# A nanobody against a Campylobacterales cytochrome c domain

Let us begin with an arginine. It projected from a helix of our target, a cytochrome c domain-containing protein from Campylobacterales, at a site made of helices, strands and loops. Facing it was a nanobody of 122 residues.

The target: MMRFLLTCNVFLFLSFTPLLSEDFISKMEYAKMLYSNPRGIGCNKCHGEKAEGAIISKYISRGKEVTLSAPAITSVSKERFSQALTSQHKVMPTYFLTWQEIDSLYYYVSSEVKK

The starting nanobody: QVQLQESGGGLVQPGGSLRLSCSASGSTSSIEIMGWYRQALGKQRELVANINDEGRTYYIDSVKGRFTISRDNAKNMVYLQMNSLKPEDTAVYFCNANVPVPDDPGLVDDYWGQGTQVTVSS

In silico complex, binder last:
């Protein structure tokens, strides 16, 4: 007489690895995404991917050629950075940004400054 | 209205040092930011370091800890001390100056020097 012992060892080894969530965005990655998409034309389109500045046009002043540029904004003070984002301009777009968003943008452009 | 002249380039061995200088003349009291860019053969010009009129600095990652930018506002000079030079640092180095446009705080007038060659080879 053989007794069949059905031992159902269902360890629910759901073969799922506990993923450390890759859904979080680092402070720098968030700042870079905001720099590229600040709910308007990306800052990178004019100031460059690394905030290095870019030429907009050239014109003549007092008989000499002058280059008009979107500046490199990597070493501007936070006060001047914030003023530029909250002031009216002829060329630079106006954005509706929170103070947290302005801080994030400043973090991105100044992240290479350790002083 | 701003003229820039670089000096101090040359040939050095890996691990060597160079100090670049840039003299600004003309309407120099209007200069907010001065800096150094470089262009290696076959590459686009890239920012290396800059410094504002209050001494706030920026460096790209590849030069941090090796390069130091400094500025003498009284003499209208900017300097780049380059230490621990690598073959990858070989490029023409350009001095740059930014003058704010009075009625458009998001814009500047850019001025460039003619460049000075830095070559790092054994």
């Amino acid at each position: 007489m053989m007794r069949f012992l059905l031992t159902c060892n269902v360890f629910l080894f759901l073969s799922f690895t506990p993923l450390l969530s890759e859904d979080f965005i680092s402070k720098m990655e968030y700042a870079k995404m905001l720099y590229s998409n600040p709910r308007g034309i990306g800052c990178n389109k004019c100031h460059g991917e690394k905030a290095e500045g870019a030429i907009i046009s050239k014109y003549i002043s007092r008989g000499k050629e002058v280059t008009l540029s979107a500046p490199a904004i990597t070493s501007v003070s936070k006060e001047r950075f914030s003023q530029a984002l909250t002031s009216q301009h002829k060329v630079m777009p106006t954005y509706f940004l929170t103070w947290q968003e302005i801080d994030s943008l400043y973090y991105y452009v100044s992240s290479e400054v350790k002083k | 209205q701003v003229q820039l002249q670089e000096s101090g380039g040359g040939l050095v061995q890996p691990g060597g040092s160079l100090r670049l200088s840039c003299s600004a003349s003309g309407s120099t009291s209007s200069i907010e930011i001065m800096g150094w860019y470089r262009q290696a053969l076959g590459k686009q010009r890239e920012l290396v370091a800059n410094i504002n009129d209050e001494g706030r600095t920026y460096y790209i990652d590849s030069v941090k800890g090796r390069f130091t930018i400094s500025r003498d506002n009284a003499k209208n000079m900017v300097y780049l001390q380059m230490n621990s030079l690598k073959p990858e640092d070989t490029a023409v180095y350009f001095c740059n100056a930014n003058v704010p446009v009075p009625d458009d705080p998001g814009l500047v007038d850019d001025y460039w020097g003619q460049g000075t060659q830095v070559t790092v080879s054994s």

That arginine was the target's Arg80, in sequential numbering rather than an antibody scheme. Every structure and binding effect you will see was computed, not measured, and could be mistaken. Each mutant was built on the best design so far, the template, and compared with it.

## L107I

We start in the binder's CDR3, where Leu107 nestled against the target's Ile56, Leu68 and Val91. In the L107I mutant, the predicted interaction was weakened. The model could not place the binder reliably. Isoleucine is just as greasy but branches nearer the backbone, so this patch may have needed leucine's shape.

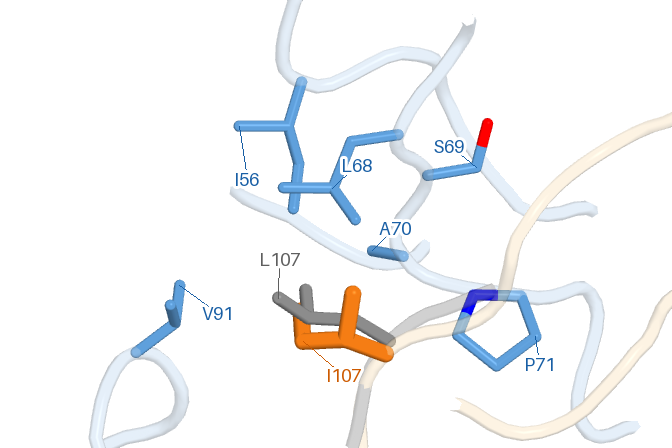
L107I near the target's Ile56, Leu68 and Val91, with the old side chain gray, the new one orange and target residues blue. Only one of the repeated predictions is pictured each time, with dashes for its possible hydrogen bonds; the text follows the consensus of the predictions, so the two can differ.

## D110A

The binder's Asp110 lay against the target's Thr67 and Ser69, hydrogen bonding to the serine and pairing backbones with the threonine. Predicted affinity after D110A stood above the template's, and the edit was kept. Only the backbone bond remained. Perhaps the aspartate's contacts had not repaid the cost of stripping water from its charge.

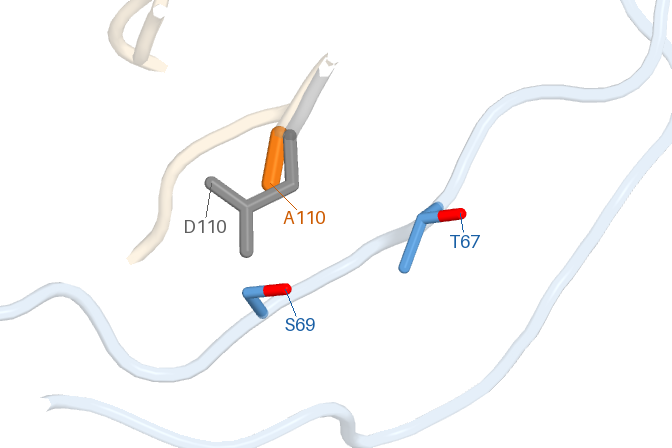
D110A beside the target's Thr67 and Ser69.

## N52S

In CDR2, Asn52 hydrogen bonded to the backbone of the target's Ser75. Per the model, N52S probably did not alter affinity, so the template stayed. Serine merely rested against Ser75, but the binder's Arg56 took over the backbone bond and reached the target's Ser77, while binder Ile33 also met Ser75. The neighbors apparently compensated.

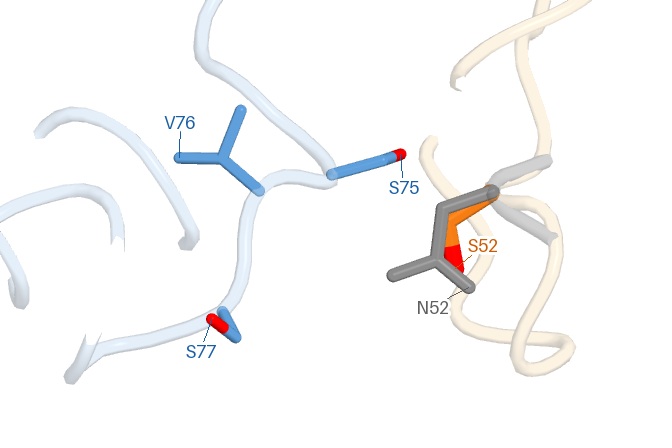
N52S with the target's Ser75, Val76 and Ser77.

## P100E

The binder's Pro100 only grazed the target's Arg80. Against the template, P100E was predicted to leave a poorer binder. You might have expected a salt bridge, but the glutamate found no lasting partner. The contacts explain little here; proline may have been bracing CDR3.

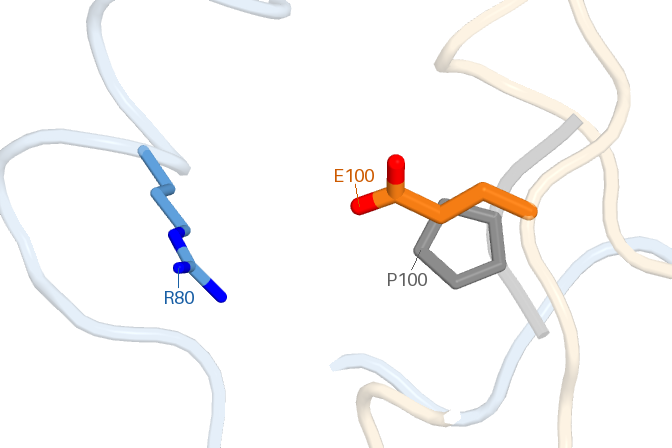
P100E near the target's Arg80.

## N50K and L107Q

Next came a pair. The binder's Asn50 hydrogen bonded to the target's Thr74 and Ser75, and its Leu107 touched the target's Leu68 and Val91. Predicted affinity after N50K and L107Q was sharply reduced, and no trustworthy pose emerged. A long, charged lysine could have disrupted the hydrogen bonds, and polar glutamine could have suited the greasy patch poorly. We cannot apportion the blame.

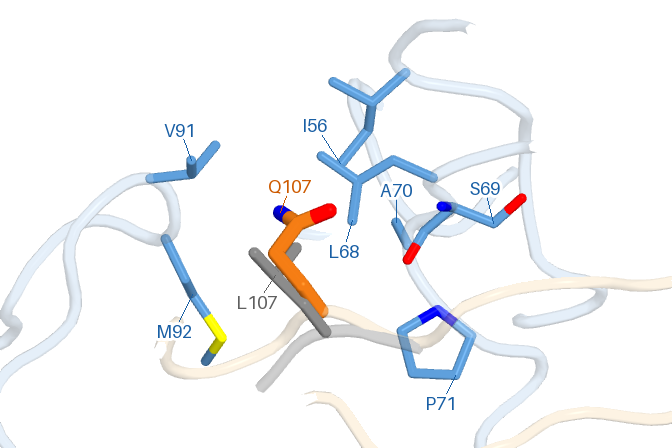
L107Q laid onto the earlier design's pose, near the target's Ile56, Leu68 and Val91.

## Y111D

The binder's Tyr111 just brushed the target's Val66. According to the prediction, Y111D made the binder no better or worse at holding the target, and it was not kept. Aspartate made no steady contact. Elsewhere, binder Asp103 gained a salt bridge to target Lys90, and binder Arg56 a hydrogen bond to target Tyr106. The ring seemed dispensable.

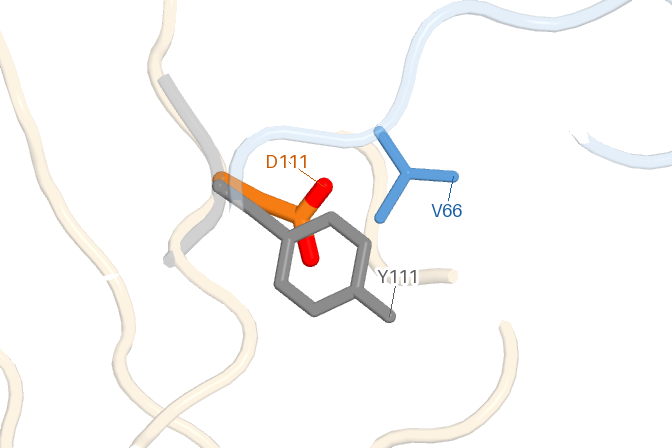
Y111D beside the target's Val66.

## N52F

Now back to the binder's Asn52 and its bond to the backbone of the target's Ser75. In the N52F mutant, the modelled interaction was greatly weakened, with no dependable placement of the binder. Since serine had been tolerated, bulk was a likelier culprit than the missing hydrogen bond.

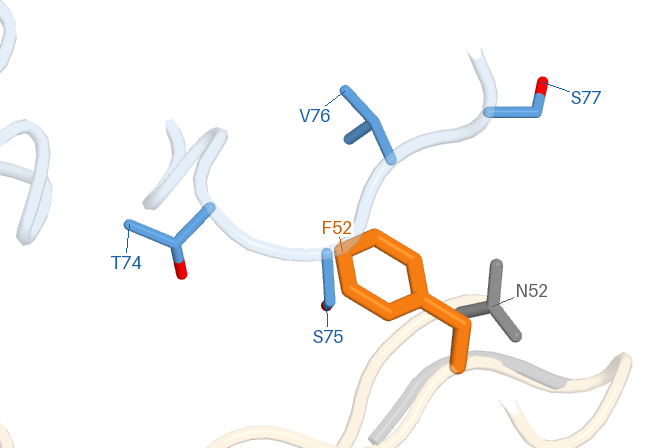
N52F laid onto the earlier design's pose, alongside the target's Thr74 through Ser77.

## R56S and V108I

The binder's Arg56 leaned on the target's Ser75, while its Val108 paired backbones with the target's Ser69 and touched that residue and Pro71. Predicted affinity after R56S and V108I stood far below the template's. The pose became uncertain. Shortening the arginine may have removed support, or enlarging the valine may have crowded the backbone pairing; neither was tested alone.

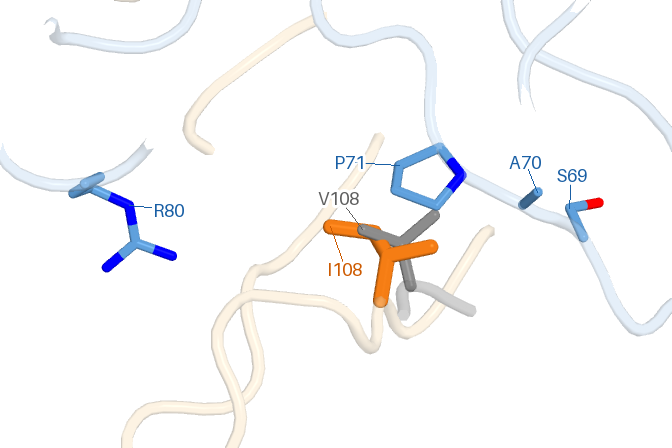
V108I near the target's Ser69, Ala70, Pro71 and Arg80.

## N98E and D109I

In CDR3, Asn98 scarcely reached the target's Ala72, and Asp109 hydrogen bonded to the target's Tyr59 and touched its Val66. Per the model, N98E with D109I probably boosted affinity a great deal, and both entered the template. Glu98 lay against the target's Pro71 and hydrogen bonded to the backbone of Ala72. Ile109 gave up the tyrosine bond but stayed against Val66. Longer reach at one position and a hydrophobic match at the other were both plausible, and the credit belonged to the pair.

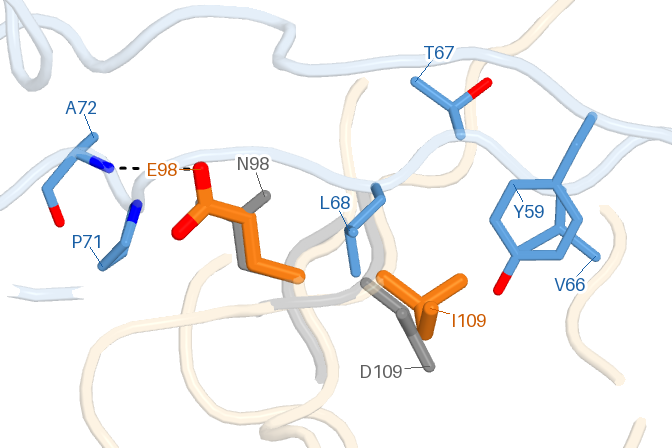
N98E and D109I with the target's Tyr59, Val66, Pro71 and Ala72.

## Y59R

The binder had a Tyr59 of its own, in CDR2, whose backbone hydrogen bonded to the target's Glu112. Against the template, Y59R was predicted to give a better binder, and it was carried forward. Arginine kept that bond, settled against Glu112 and formed a salt bridge with it, while the binder's Lys64 lost its own bridge there. Arginine was presumably the better-placed partner.

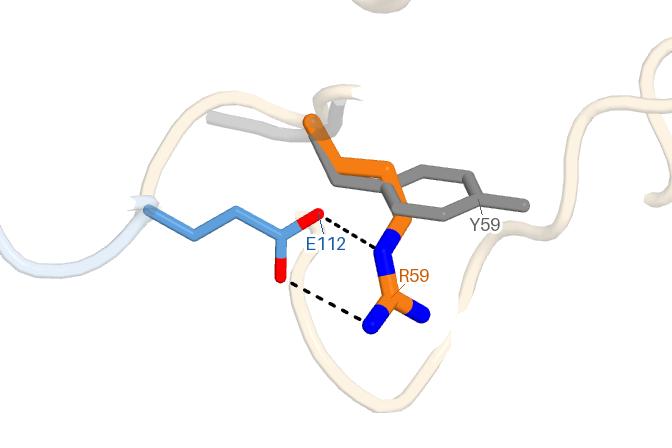
Y59R beside the target's Glu112.

## Y58R and P105I

The binder's Tyr58 spread across the target's Thr74, Ser110, Ser111 and Glu112 and hydrogen bonded to its Lys114. Binder Pro105 sat against the target's Ala84 and His89. Computed affinity after Y58R and P105I fell steeply. The model found no convincing arrangement. Losing the ring's broad surface or the proline's rigidity could each have been responsible.

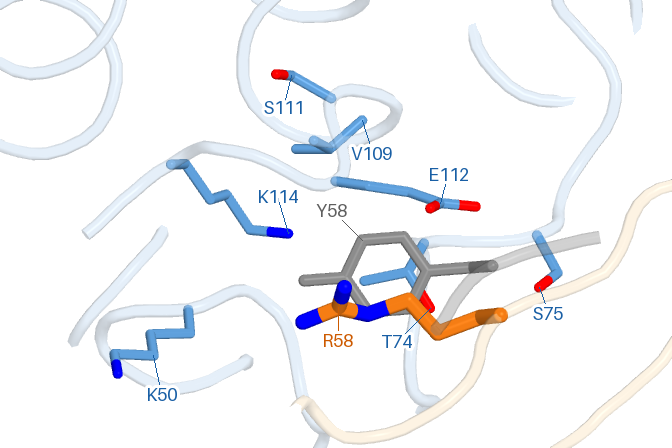
Y58R among the target's Thr74, Ser111, Glu112 and Lys114.

## D104S

The binder's Asp104 hydrogen bonded to the backbone of the target's Lys90 and Val91 and touched the valine. According to the prediction, D104S left the binder's hold about the same, and the template stood. Serine had no stable contact, and binder Pro105 slipped off the target's Ala84. Those interactions may have been worth little, though the contacts alone did not say why.

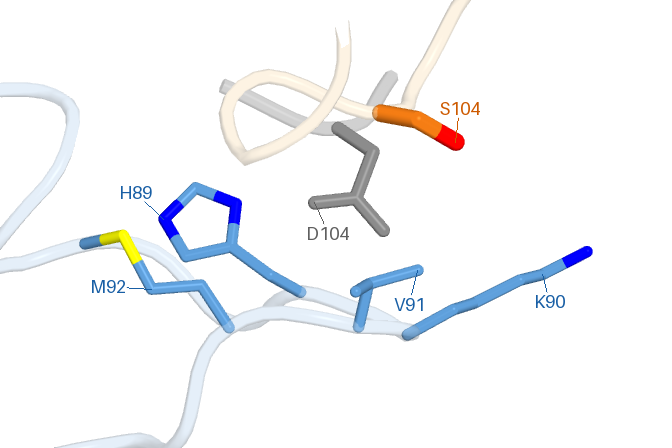
D104S near the target's His89 through Met92.

## Y58L and I109Y

Here the binder's Tyr58, with its broad footprint from target Thr74 to Lys114, changed along with Ile109, which by now only skimmed the target's Tyr59, Val66, Thr67 and Leu68. In the mutant carrying Y58L and I109Y, the predicted interaction was much weaker, and the pose unreliable. Leucine lacked the flat ring and hydroxyl, while tyrosine may have been too large at 109.

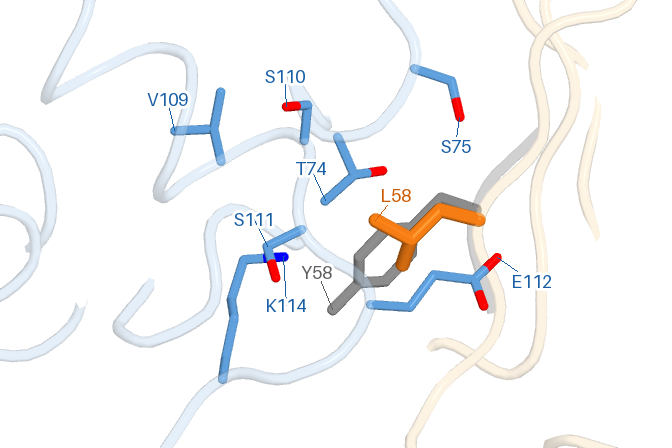
Y58L among the target's Thr74, Ser110, Glu112 and Lys114.

## Y58R and Y111H

This mutant changed the same binder Tyr58 together with Tyr111, which rested on the target's Val66. Predicted affinity after Y58R and Y111H stood far below the template's. No credible pose remained. Because position 111 had earlier tolerated aspartate, suspicion fell on the loss of Tyr58, common to several severe declines, although it was never changed alone.

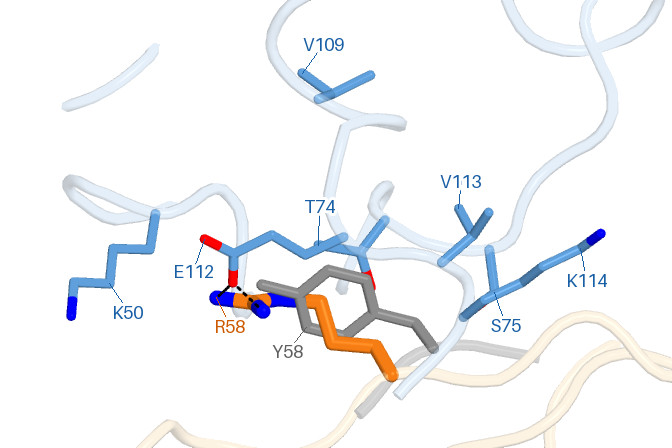
Y58R with the target's Thr74, Glu112, Val113 and Lys114.

## E32Y

Now we return to the target's Arg80, which formed a salt bridge with Glu32 in the binder's CDR1. Per the model, E32Y probably raised affinity, and it joined the template. Tyrosine lay against the target's Val76 and Arg80 and hydrogen bonded to the backbone of Ser77. An exposed salt bridge competes with water, so a ring covering more surface may have been worth more.

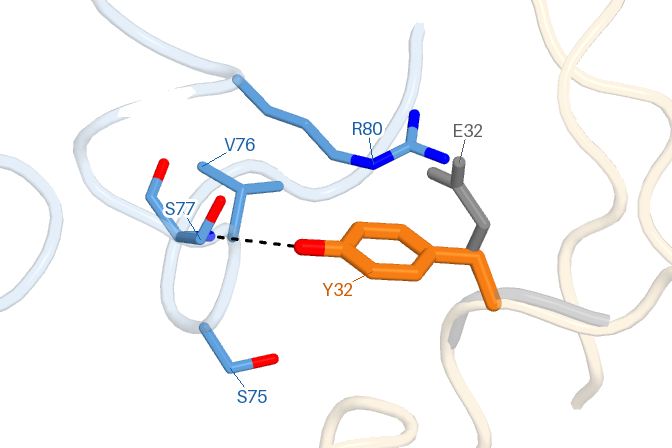
E32Y with the target's Val76, Ser77 and Arg80.

## R59Y

The binder's Arg59 held the target's Glu112 through a backbone bond, close contact and a salt bridge. Against the template, R59Y was predicted to leave a poorer binder. Tyrosine retained only the backbone bond, and binder Lys64 resumed its bridge to Glu112. This reversal supported the idea that the charge was more useful at 59.

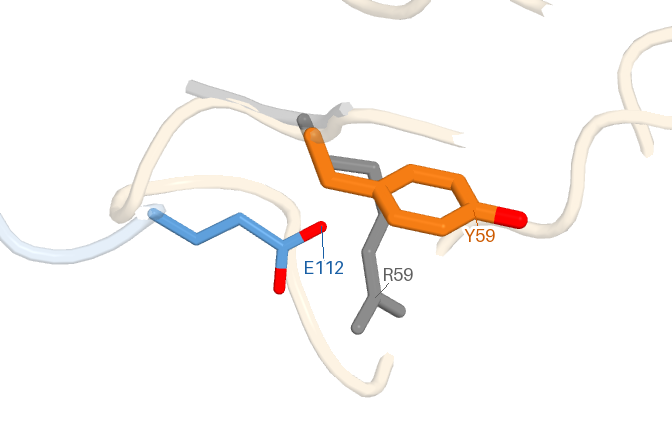
R59Y beside the target's Glu112.

## Y111N

The binder's Tyr111 still rested on the target's Val66. Predicted affinity after Y111N was essentially unchanged, and the edit was left behind. Asparagine had no persistent contact. Binder Ile109 and Ala110 closed onto the target's Val66 and Thr67, while the framework's Leu4, Arg45 and Trp112 lost polar links to the target's Lys64 and Glu65. Gains and losses may have cancelled.

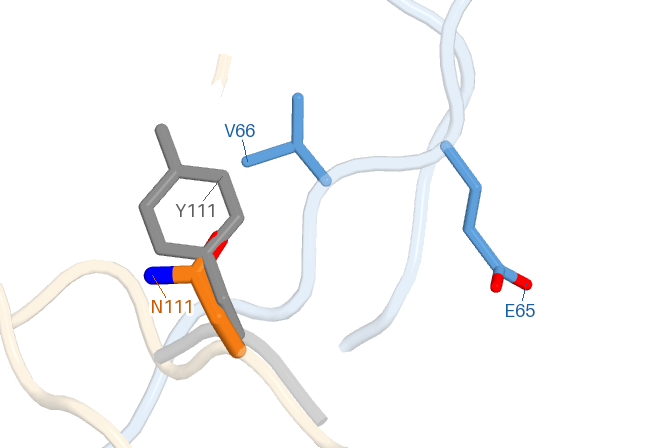
Y111N near the target's Glu65 and Val66.

## E32Y, Y59R, N98E, D109I and D110A together

The best design carried these five edits. It was predicted to bind far better than the starting nanobody, with a confidently modelled interface.

Its sequence: QVQLQESGGGLVQPGGSLRLSCSASGSTSSIYIMGWYRQALGKQRELVANINDEGRTYRIDSVKGRFTISRDNAKNMVYLQMNSLKPEDTAVYFCNAEVPVPDDPGLVIAYWGQGTQVTVSS

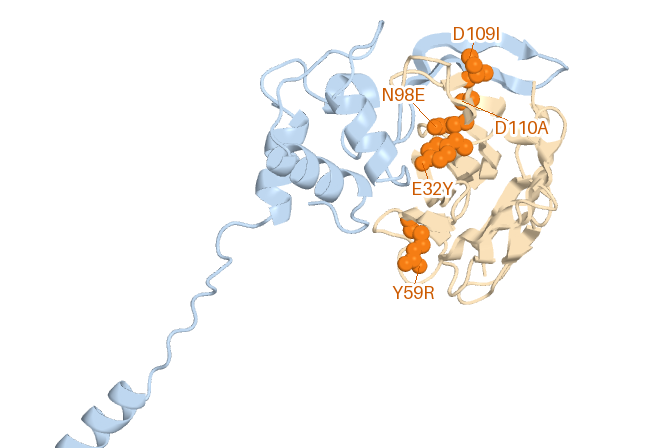
The final complex, target pale blue and binder pale orange, with side chains that differ from the start as orange spheres.

So what did this target want? Along its strand from Glu65 to Ser69, the predictions favored backbone pairing with binder residues 108, 110 and 112, with alanine preferred to aspartate at 110. They favored leucine at binder 107 against the target's Leu68 and Val91, and binder Glu98 and Ile109 as a pair.

Around the target's Thr74 and Ser75, they favored a small polar residue at binder 52 and, less certainly, keeping Asn50, Arg56 and the broad ring of Tyr58. The target's Glu112 was better served by arginine at binder 59, and its Arg80 by tyrosine at binder 32.

Binder positions 104 and 111 looked forgiving. The predictions argued against bulk at 52, early branching at 107, trading Pro100 for glutamate, and assuming that a charged target residue always needs the opposite charge.